Side-chain substitutions in a minibinder against TsaE

The target is the tRNA threonylcarbamoyladenosine biosynthesis protein TsaE from Pseudomonadota.

Target sequence: MTKLIGEAATLEFAAKLAKFCQPPLNIHLQGELGSGKTTFARGFINKLGYSGNVKSPTFTLVETYDLESARLYHFDLYRLKDPLELEYIGIRDLVGEVDVMCLIEWPERGGAGLPEADLVISLEYHGESRDVDYQANSTKGQMIIDKL

Starting binder: MDLEKMTKEIYFIPVGKPKNGIQRYLFEFKLKSGYHLRVIVLYNKKKKEVEILYASLFKEDEDAVIRLNLSKKDSEELKRVVKKVIIKDLNQ

The predicted pose of the binder on its target:
């Protein structure tokens, strides 16, 4: 567990993690509303080479980013009410593609239809700081965590 | 239904890479009523045909979602609008 003080620390942690990430990769991002998930996503996606504005796709379900070495799908499942949406959008096929990275907010809403993550990042707001916890669920995920 | 008259805004993206000339799309129609129509389709580039895989209706500030079983008439209207948007995007 690591303590992050302020928005800049969250952006720095996300960028540090992104430096060791290569496709294929599936990341689950957990945390309550306001816990810093969007700030994390921005730091992560910006470090991978996207220079524009990054917002959580809460209403659109998914946004795509064409990066130099990967296509990144940024999901926000907060408004996912029908688990069949994940099946029909083909998320299992996406997660398996060699040049794809997925960053999935609110993964607990996905249920059985959501493929397992390589990494689970959990953000918890704690006063003026955030506690970050990270867990590997694959050999690839563990190798990334070992480099942090 | 007159989907174009009912719609305030259309968001759409291709999802994944084409397979055998078939491209998956996610569509979201923001309707003037305040409802969102979310549609997942396959577009066959060769045949210029749309297949609707999934359609649902929901309101932005409500938890309920209604999975739609579209009539033949409504299904053809949705396919027409989706195809029009896709073709316009591909020609740009």
């Amino acid at each position: 567990m690591t303590k992050l003080i302020g928005e800049a620390a969250t952006l720095e942690f996300a960028a540090k993690l992104a430096k060791f990430c290569q496709p294929p990769l599936n990341i689950h991002l957990q945390g309550e509303l306001g816990s810093g998930k969007t700030t994390f996503a921005r730091g992560f996606i910006n470090k991978l080479g996207y220079s524009g504005n990054v917002k959580s796709p809460t209403f659109t379900l998914v946004e795509t980013y064409d990066l130099e070495s990967a296509r990144l799908y940024h999901f926000d499942l907060y408004r996912l009410k029908d688990p069949l949406e994940l099946e029909y959008i083909g998320i299992r096929d996406l997660v398996g593609e060699v040049d794809v990275m997925c960053l999935i907010e609110w993964p607990e809403r996905g249920g059985a239809g959501l493929p397992e993550a390589d990494l689970v990042i959990s953000l918890e707001y704690h006063g003026e700081s955030r506690d970050v916890d990270y867990q590997a669920n694959s050999t690839k995920g563990q190798m990334i965590i070992d480099k942090l | 239904m007159d989907l174009e008259k009912m719609t305030k805004e259309i968001y759409f993206i291709p999802v994944g890479k084409p397979k055998n000339g078939i491209q998956r799309y996610l569509f979201e129609f923001k309707l003037k009523s305040g409802y969102h129509l979310r549609v997942i389709v396959l577009y066959n580039k060769k045949k210029k045909e749309v297949e609707i895989l999934y359609a649902s209706l929901f309101k932005e500030d409500e938890d309920a979602v209604i999975r739609l079983n579209l009539s033949k008439k409504d299904s053809e209207e949705l396919k027409r609008v989706v195809k029009k948007v896709i073709i316009k995007d591909l020609n740009q």

All structures and binding effects described here are computed, not measured.

Q: In the model, does changing the binder's Glu60 to Gln tighten or loosen the complex?

A: Neither; predicted binding is about the same. This loop residue still rests against target Phe59 and hydrogen-bonds through its backbone to target Arg79. An added hydrogen bond to Arg79 brings no clear gain, so the starting binder remains the parent sequence, the best design so far.

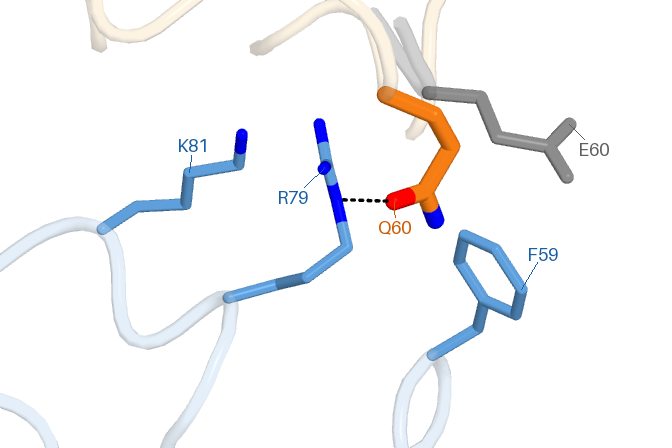
Binder Glu60 to Gln near target Phe59, Arg79 and Lys81, with the old side chain gray, the new one orange and target residues blue. These views use one predicted model apiece and draw its polar contacts as dashes; the text goes by what most predictions agree on, which may be fewer bonds.

Q: Is binder Lys30 to Ile tolerated without loss of predicted affinity?

A: Yes, and it even improves. On strand 2, lysine has no stable partner, whereas isoleucine meets target Phe59, whose ring probably favors a nonpolar neighbor. Binder Tyr11 also moves onto Phe59, leaving target Thr60 and Glu63. Ile30 joins the parent sequence.

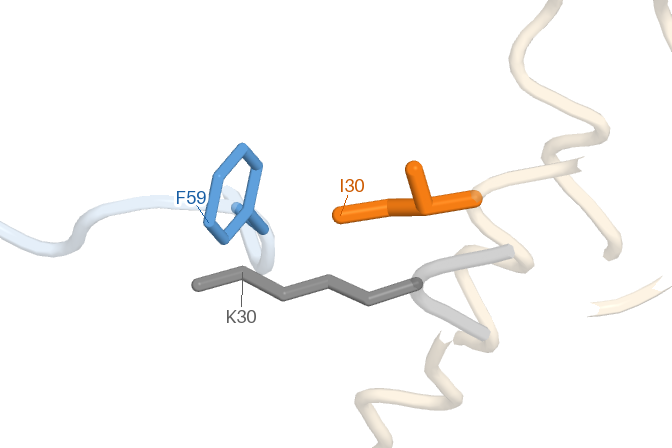
Binder Lys30 to Ile beside target Phe59.

Q: Are binder Tyr11 to Phe and Glu28 to Asn, made together, bad news for binding?

A: No, good news: predicted binding rises. Both positions, on strands 1 and 2, stay against target Phe59. Position 28 gives up a salt bridge to target Arg79, while binder Arg38 no longer sits near that like charge. Less repulsion or a less polar setting for Phe59 may help, but this step cannot separate the substitutions. Both are kept.

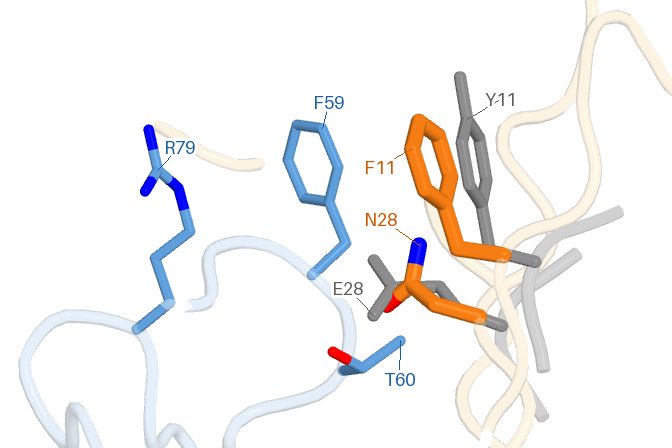
Binder Tyr11 to Phe and Glu28 to Asn with target Phe59, Thr60 and Arg79.

Q: Is the interaction likely to be reinforced by binder Phe12 to Leu?

A: No, it is predicted to be severely undermined. Phe12, on strand 1, only grazes target Thr60, and leucine makes no lasting contact, which hardly explains so large a loss. Binder Phe11 and Ile13 also lose contacts, suggesting that the ring helps position the strand. Phe12 stays.

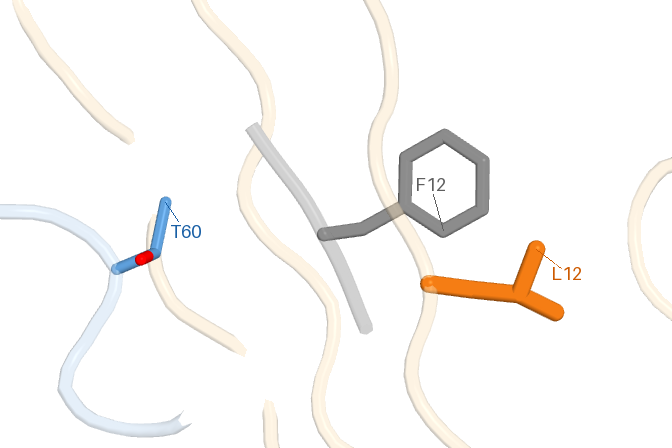
Binder Phe12 to Leu near target Thr60.

Q: How does binding shift, if at all, with binder Phe11 to Val?

A: It shifts downward in the model. Valine gives up target Phe59 and merely brushes target Thr60, and the binder sits differently. The short, branched side chain is probably a poor stand-in for the ring, and it is not kept.

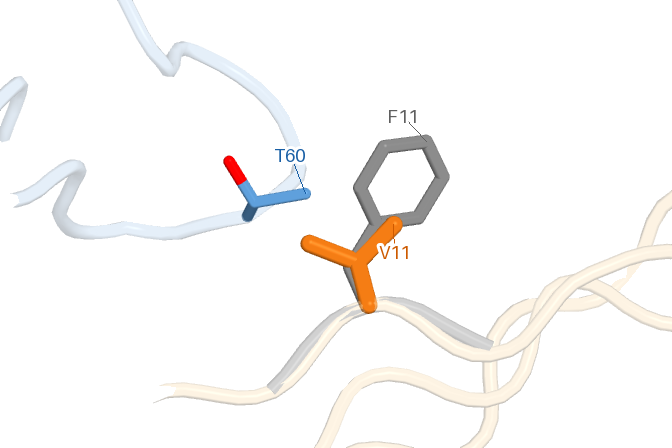
Binder Phe11 to Val near target Thr60, with the old binder laid onto the new pose.

Q: Does binder Phe11 to Trp tighten or loosen the modelled complex?

A: It loosens it. Tryptophan lies against target Thr60, Val62 and Glu63 instead of Phe59. With a smaller and a larger residue both faring worse, fit seems to matter more than bulk. The parent sequence keeps Phe11.

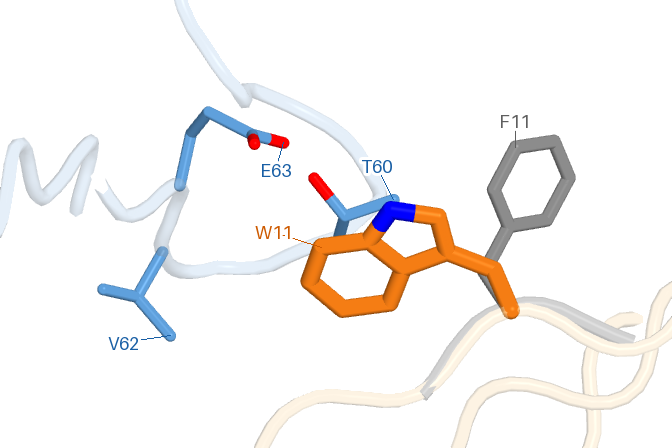
Binder Phe11 to Trp with target Thr60, Val62 and Glu63, the old binder overlaid on the new pose.

Q: Are binder Phe11 to Tyr and Val15 to Ile tolerated together?

A: Yes, with predicted affinity essentially unchanged. Tyr11 loses touch with target Phe59, while loop position 15 trades target Ile89 for Tyr73 and Leu94. The new hydrophobic packing may offset a loss at position 11, though neither effect is isolated. The pair is not carried forward.

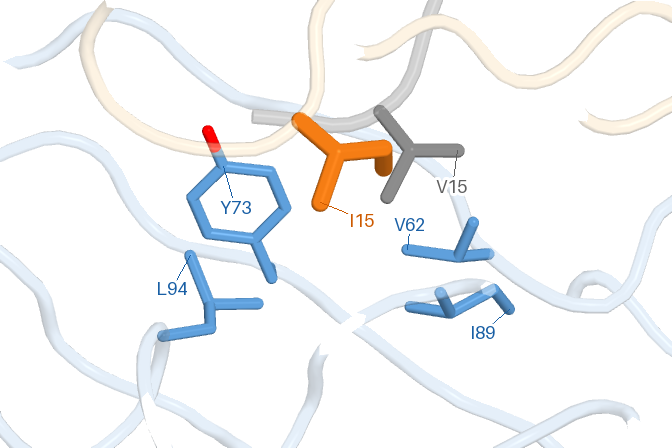
Binder Val15 to Ile among target Val62, Tyr73, Ile89 and Leu94.

Q: Is combining binder Leu26 to Met with Tyr54 to Lys bad news?

A: Yes, predicted binding suffers. On strand 2, Met26 retains target Thr60 and Leu61 but loses Ile89. On strand 4, Lys54 replaces a hydrogen bond to target Asp82 with a salt bridge and lies along target Leu84, Glu85 and Tyr88. These flexible chains may pack less snugly, and either could be responsible. Both are dropped.

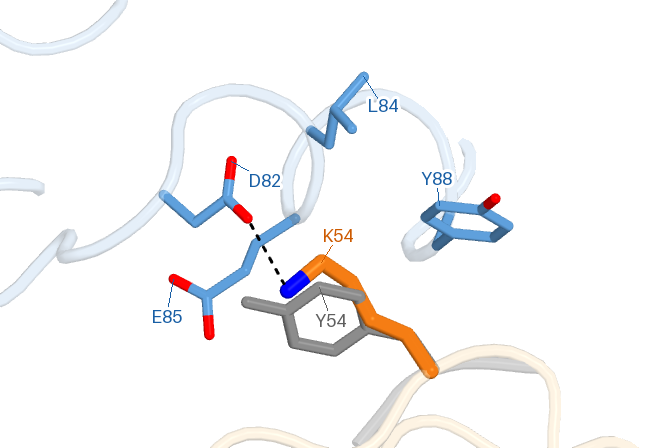
Binder Tyr54 to Lys with target Asp82, Leu84, Glu85 and Tyr88.

Q: Is binder Lys59 to Glu likely to reinforce the interaction?

A: No, the prediction leaves it as is. Either loop residue only skims target Lys81, apparently too lightly for the charge reversal to matter. Lys59 stays.

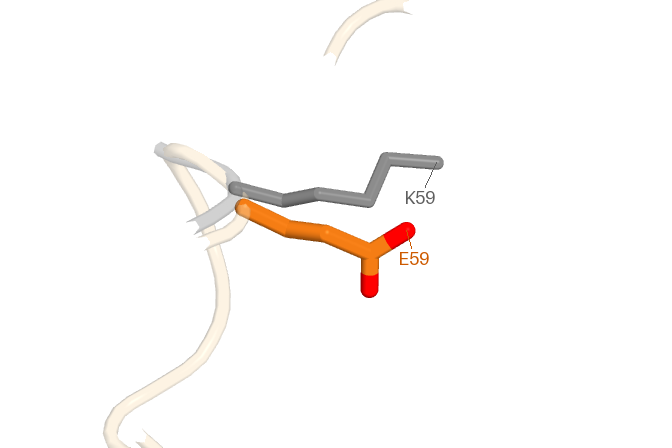
Binder Lys59 to Glu, with no target residue close enough to draw.

Q: Which way, if any, does binder Ile13 to Ser shift binding?

A: Computed binding hardly shifts. On strand 1, isoleucine spans target Thr60, Val62 and Glu63, while the small, polar serine reaches only Thr60. The wider packing appears dispensable, but with no gain the parent sequence retains Ile13.

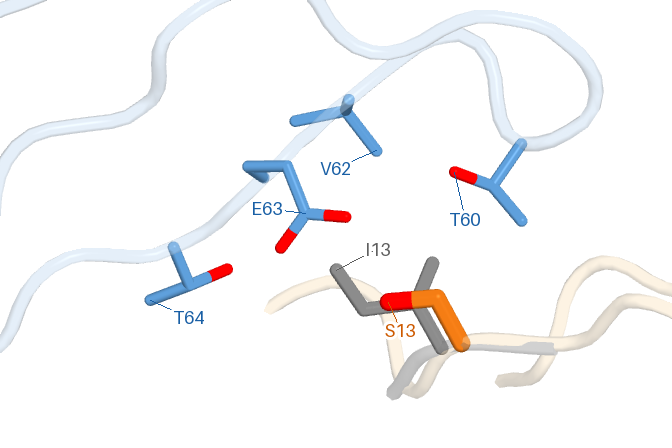
Binder Ile13 to Ser with target Thr60, Val62, Glu63 and Thr64.

Q: In the model, does binder Tyr54 to Thr tighten or loosen the complex?

A: It loosens it. Tyrosine hydrogen-bonds to target Asp82 and covers Glu85 and Tyr88 on the target's helix. Threonine holds only Tyr88, and some strand 1 contacts slip too. It offers a hydroxyl but presumably lacks the ring's reach and flat surface, so Tyr54 stays.

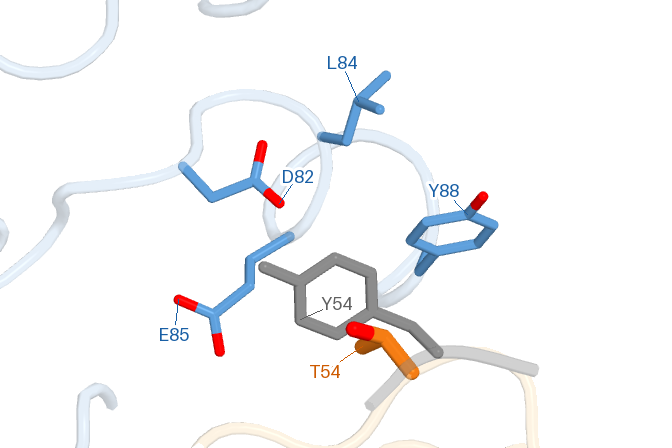
Binder Tyr54 to Thr with target Asp82, Leu84, Glu85 and Tyr88.

Q: Does the binder tolerate Ile40 to Arg together with Glu62 to Arg?

A: No, predicted affinity falls sharply. On strand 3, Arg40 still touches target Tyr88 but exchanges packing against target Glu85 for a salt bridge. Loop position 62 moves its backbone hydrogen bond from target Lys81 to Arg79. Burying a charge at 40 may be costly, as may a positive charge at 62 beside those basic residues. The effects cannot be separated, and neither substitution is kept.

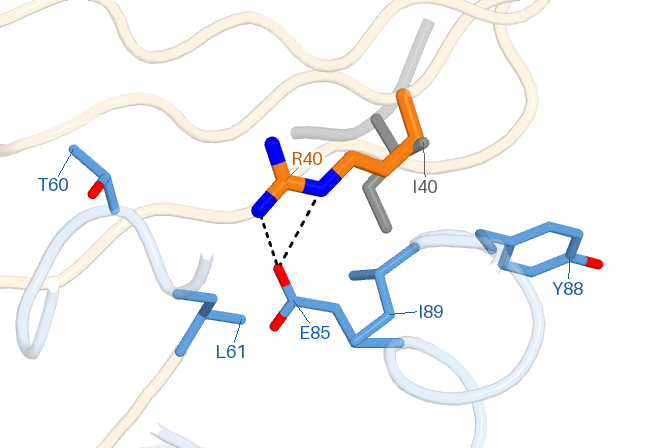
Binder Ile40 to Arg among target Thr60, Leu61, Glu85, Tyr88 and Ile89.

Q: Is binder Gly16 to Trp, paired with Glu62 to Tyr, bad news for binding?

A: Yes, modelled binding weakens. Glycine, in a loop, scarcely meets the target, whereas tryptophan spreads over target Tyr73, Phe75, Ile89, Gly90, Ile91 and Leu94 and hydrogen-bonds to the Ile89 backbone. Tyr62 preserves the backbone bond to target Lys81. These contacts do not explain the loss; glycine's flexibility or glutamate's charge may be missed. The pair is dropped.

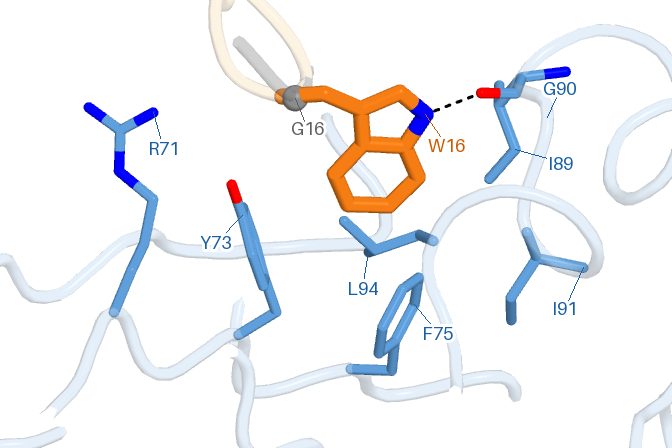
Binder Gly16 to Trp among target residues including Tyr73, Phe75, Ile89 and Leu94.

Q: Is the interaction likely to be reinforced by binder Val65 to Trp?

A: No, it is expected to stay much the same. This loop position leaves target Lys81 and Asp82 for Phe59 and Arg79, forming a backbone hydrogen bond with the latter. Binder Phe11 meanwhile loses Phe59, so gains and losses may cancel. Val65 stays.

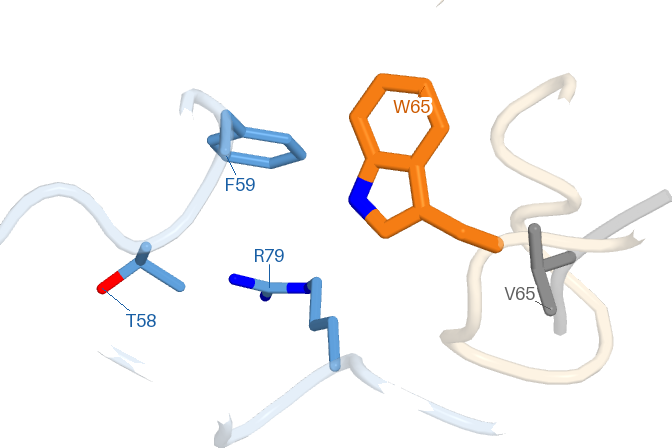
Binder Val65 to Trp with target Thr58, Phe59 and Arg79, the old binder overlaid on the new pose.

Q: How does binding shift, if at all, with binder Lys17 to Arg?

A: It shifts upward in the prediction. Lysine in this loop forms a salt bridge with target Asp99, and arginine engages target Glu97 as well. Both lean on target Arg71. The broad guanidinium group likely gains more from the acids than it pays for approaching that positive charge. Arg17 enters the parent sequence.

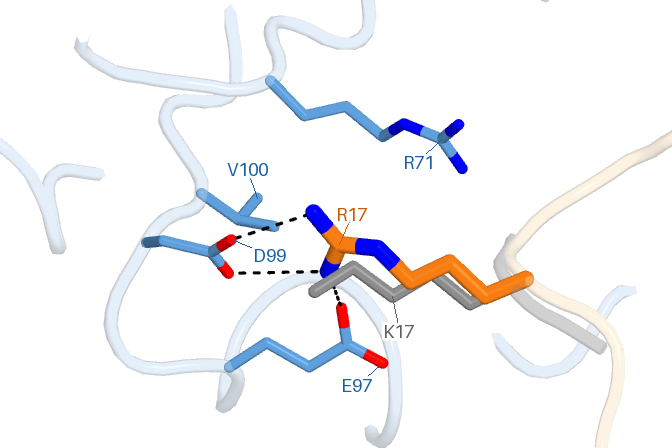
Binder Lys17 to Arg with target Arg71, Glu97, Asp99 and Val100.

Q: Does binder Ile86 to Val tighten or loosen the modelled complex?

A: Neither; it is about unchanged. This helix position makes no sustained target contact with either residue, so trimming it plausibly matters little. Ile86 stays.

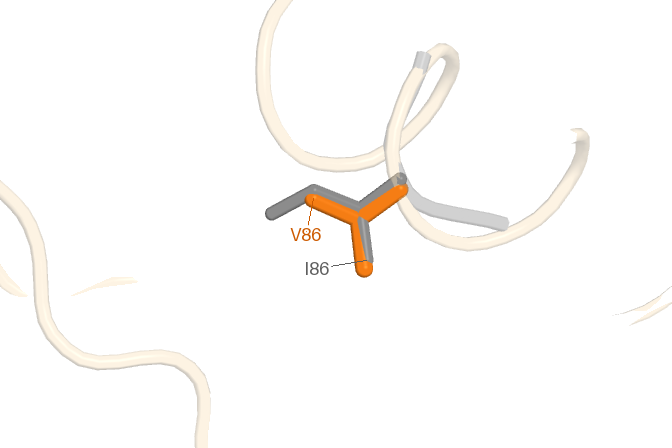
Binder Ile86 to Val, with no target residue close enough to draw.

The best design overall carries Tyr11 to Phe, Lys17 to Arg, Glu28 to Asn and Lys30 to Ile. Its interface is modelled with confidence, and its predicted binding is far better than the starting binder's.

Final binder: MDLEKMTKEIFFIPVGRPKNGIQRYLFNFILKSGYHLRVIVLYNKKKKEVEILYASLFKEDEDAVIRLNLSKKDSEELKRVVKKVIIKDLNQ

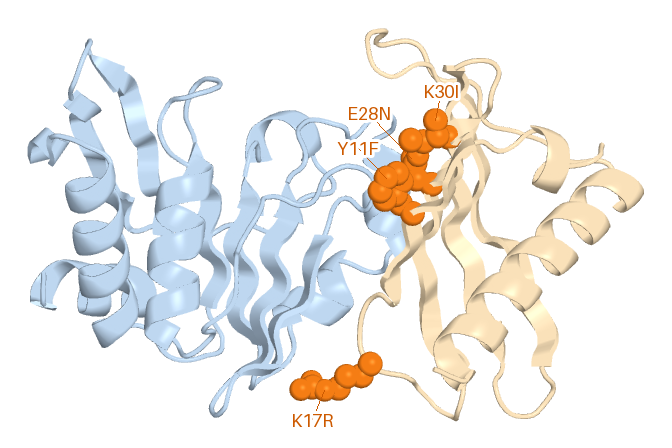
The final complex, with the target pale blue, the binder pale orange and side chains that differ from the start as orange spheres.

Against TsaE, the predictions favor uncharged side chains at binder positions 11, 28 and 30 around target Phe59, as Phe, Asn and Ile supply. At the target helix bearing Glu85 and Tyr88, they favor an aromatic Tyr54 that also reaches target Asp82, and probably a nonpolar Ile40. They favor arginine at binder position 17, facing target Glu97 and Asp99. Binder Arg38 and Arg67 also form salt bridges, to target Glu85 and Asp82 respectively, though neither is varied here.

In the binder, the predictions argue against leucine in place of Phe12, valine or tryptophan at 11, and threonine at 54. Arginine at 40, lysine at 54 and tryptophan at 16 are suspect too, although each appears only alongside another substitution.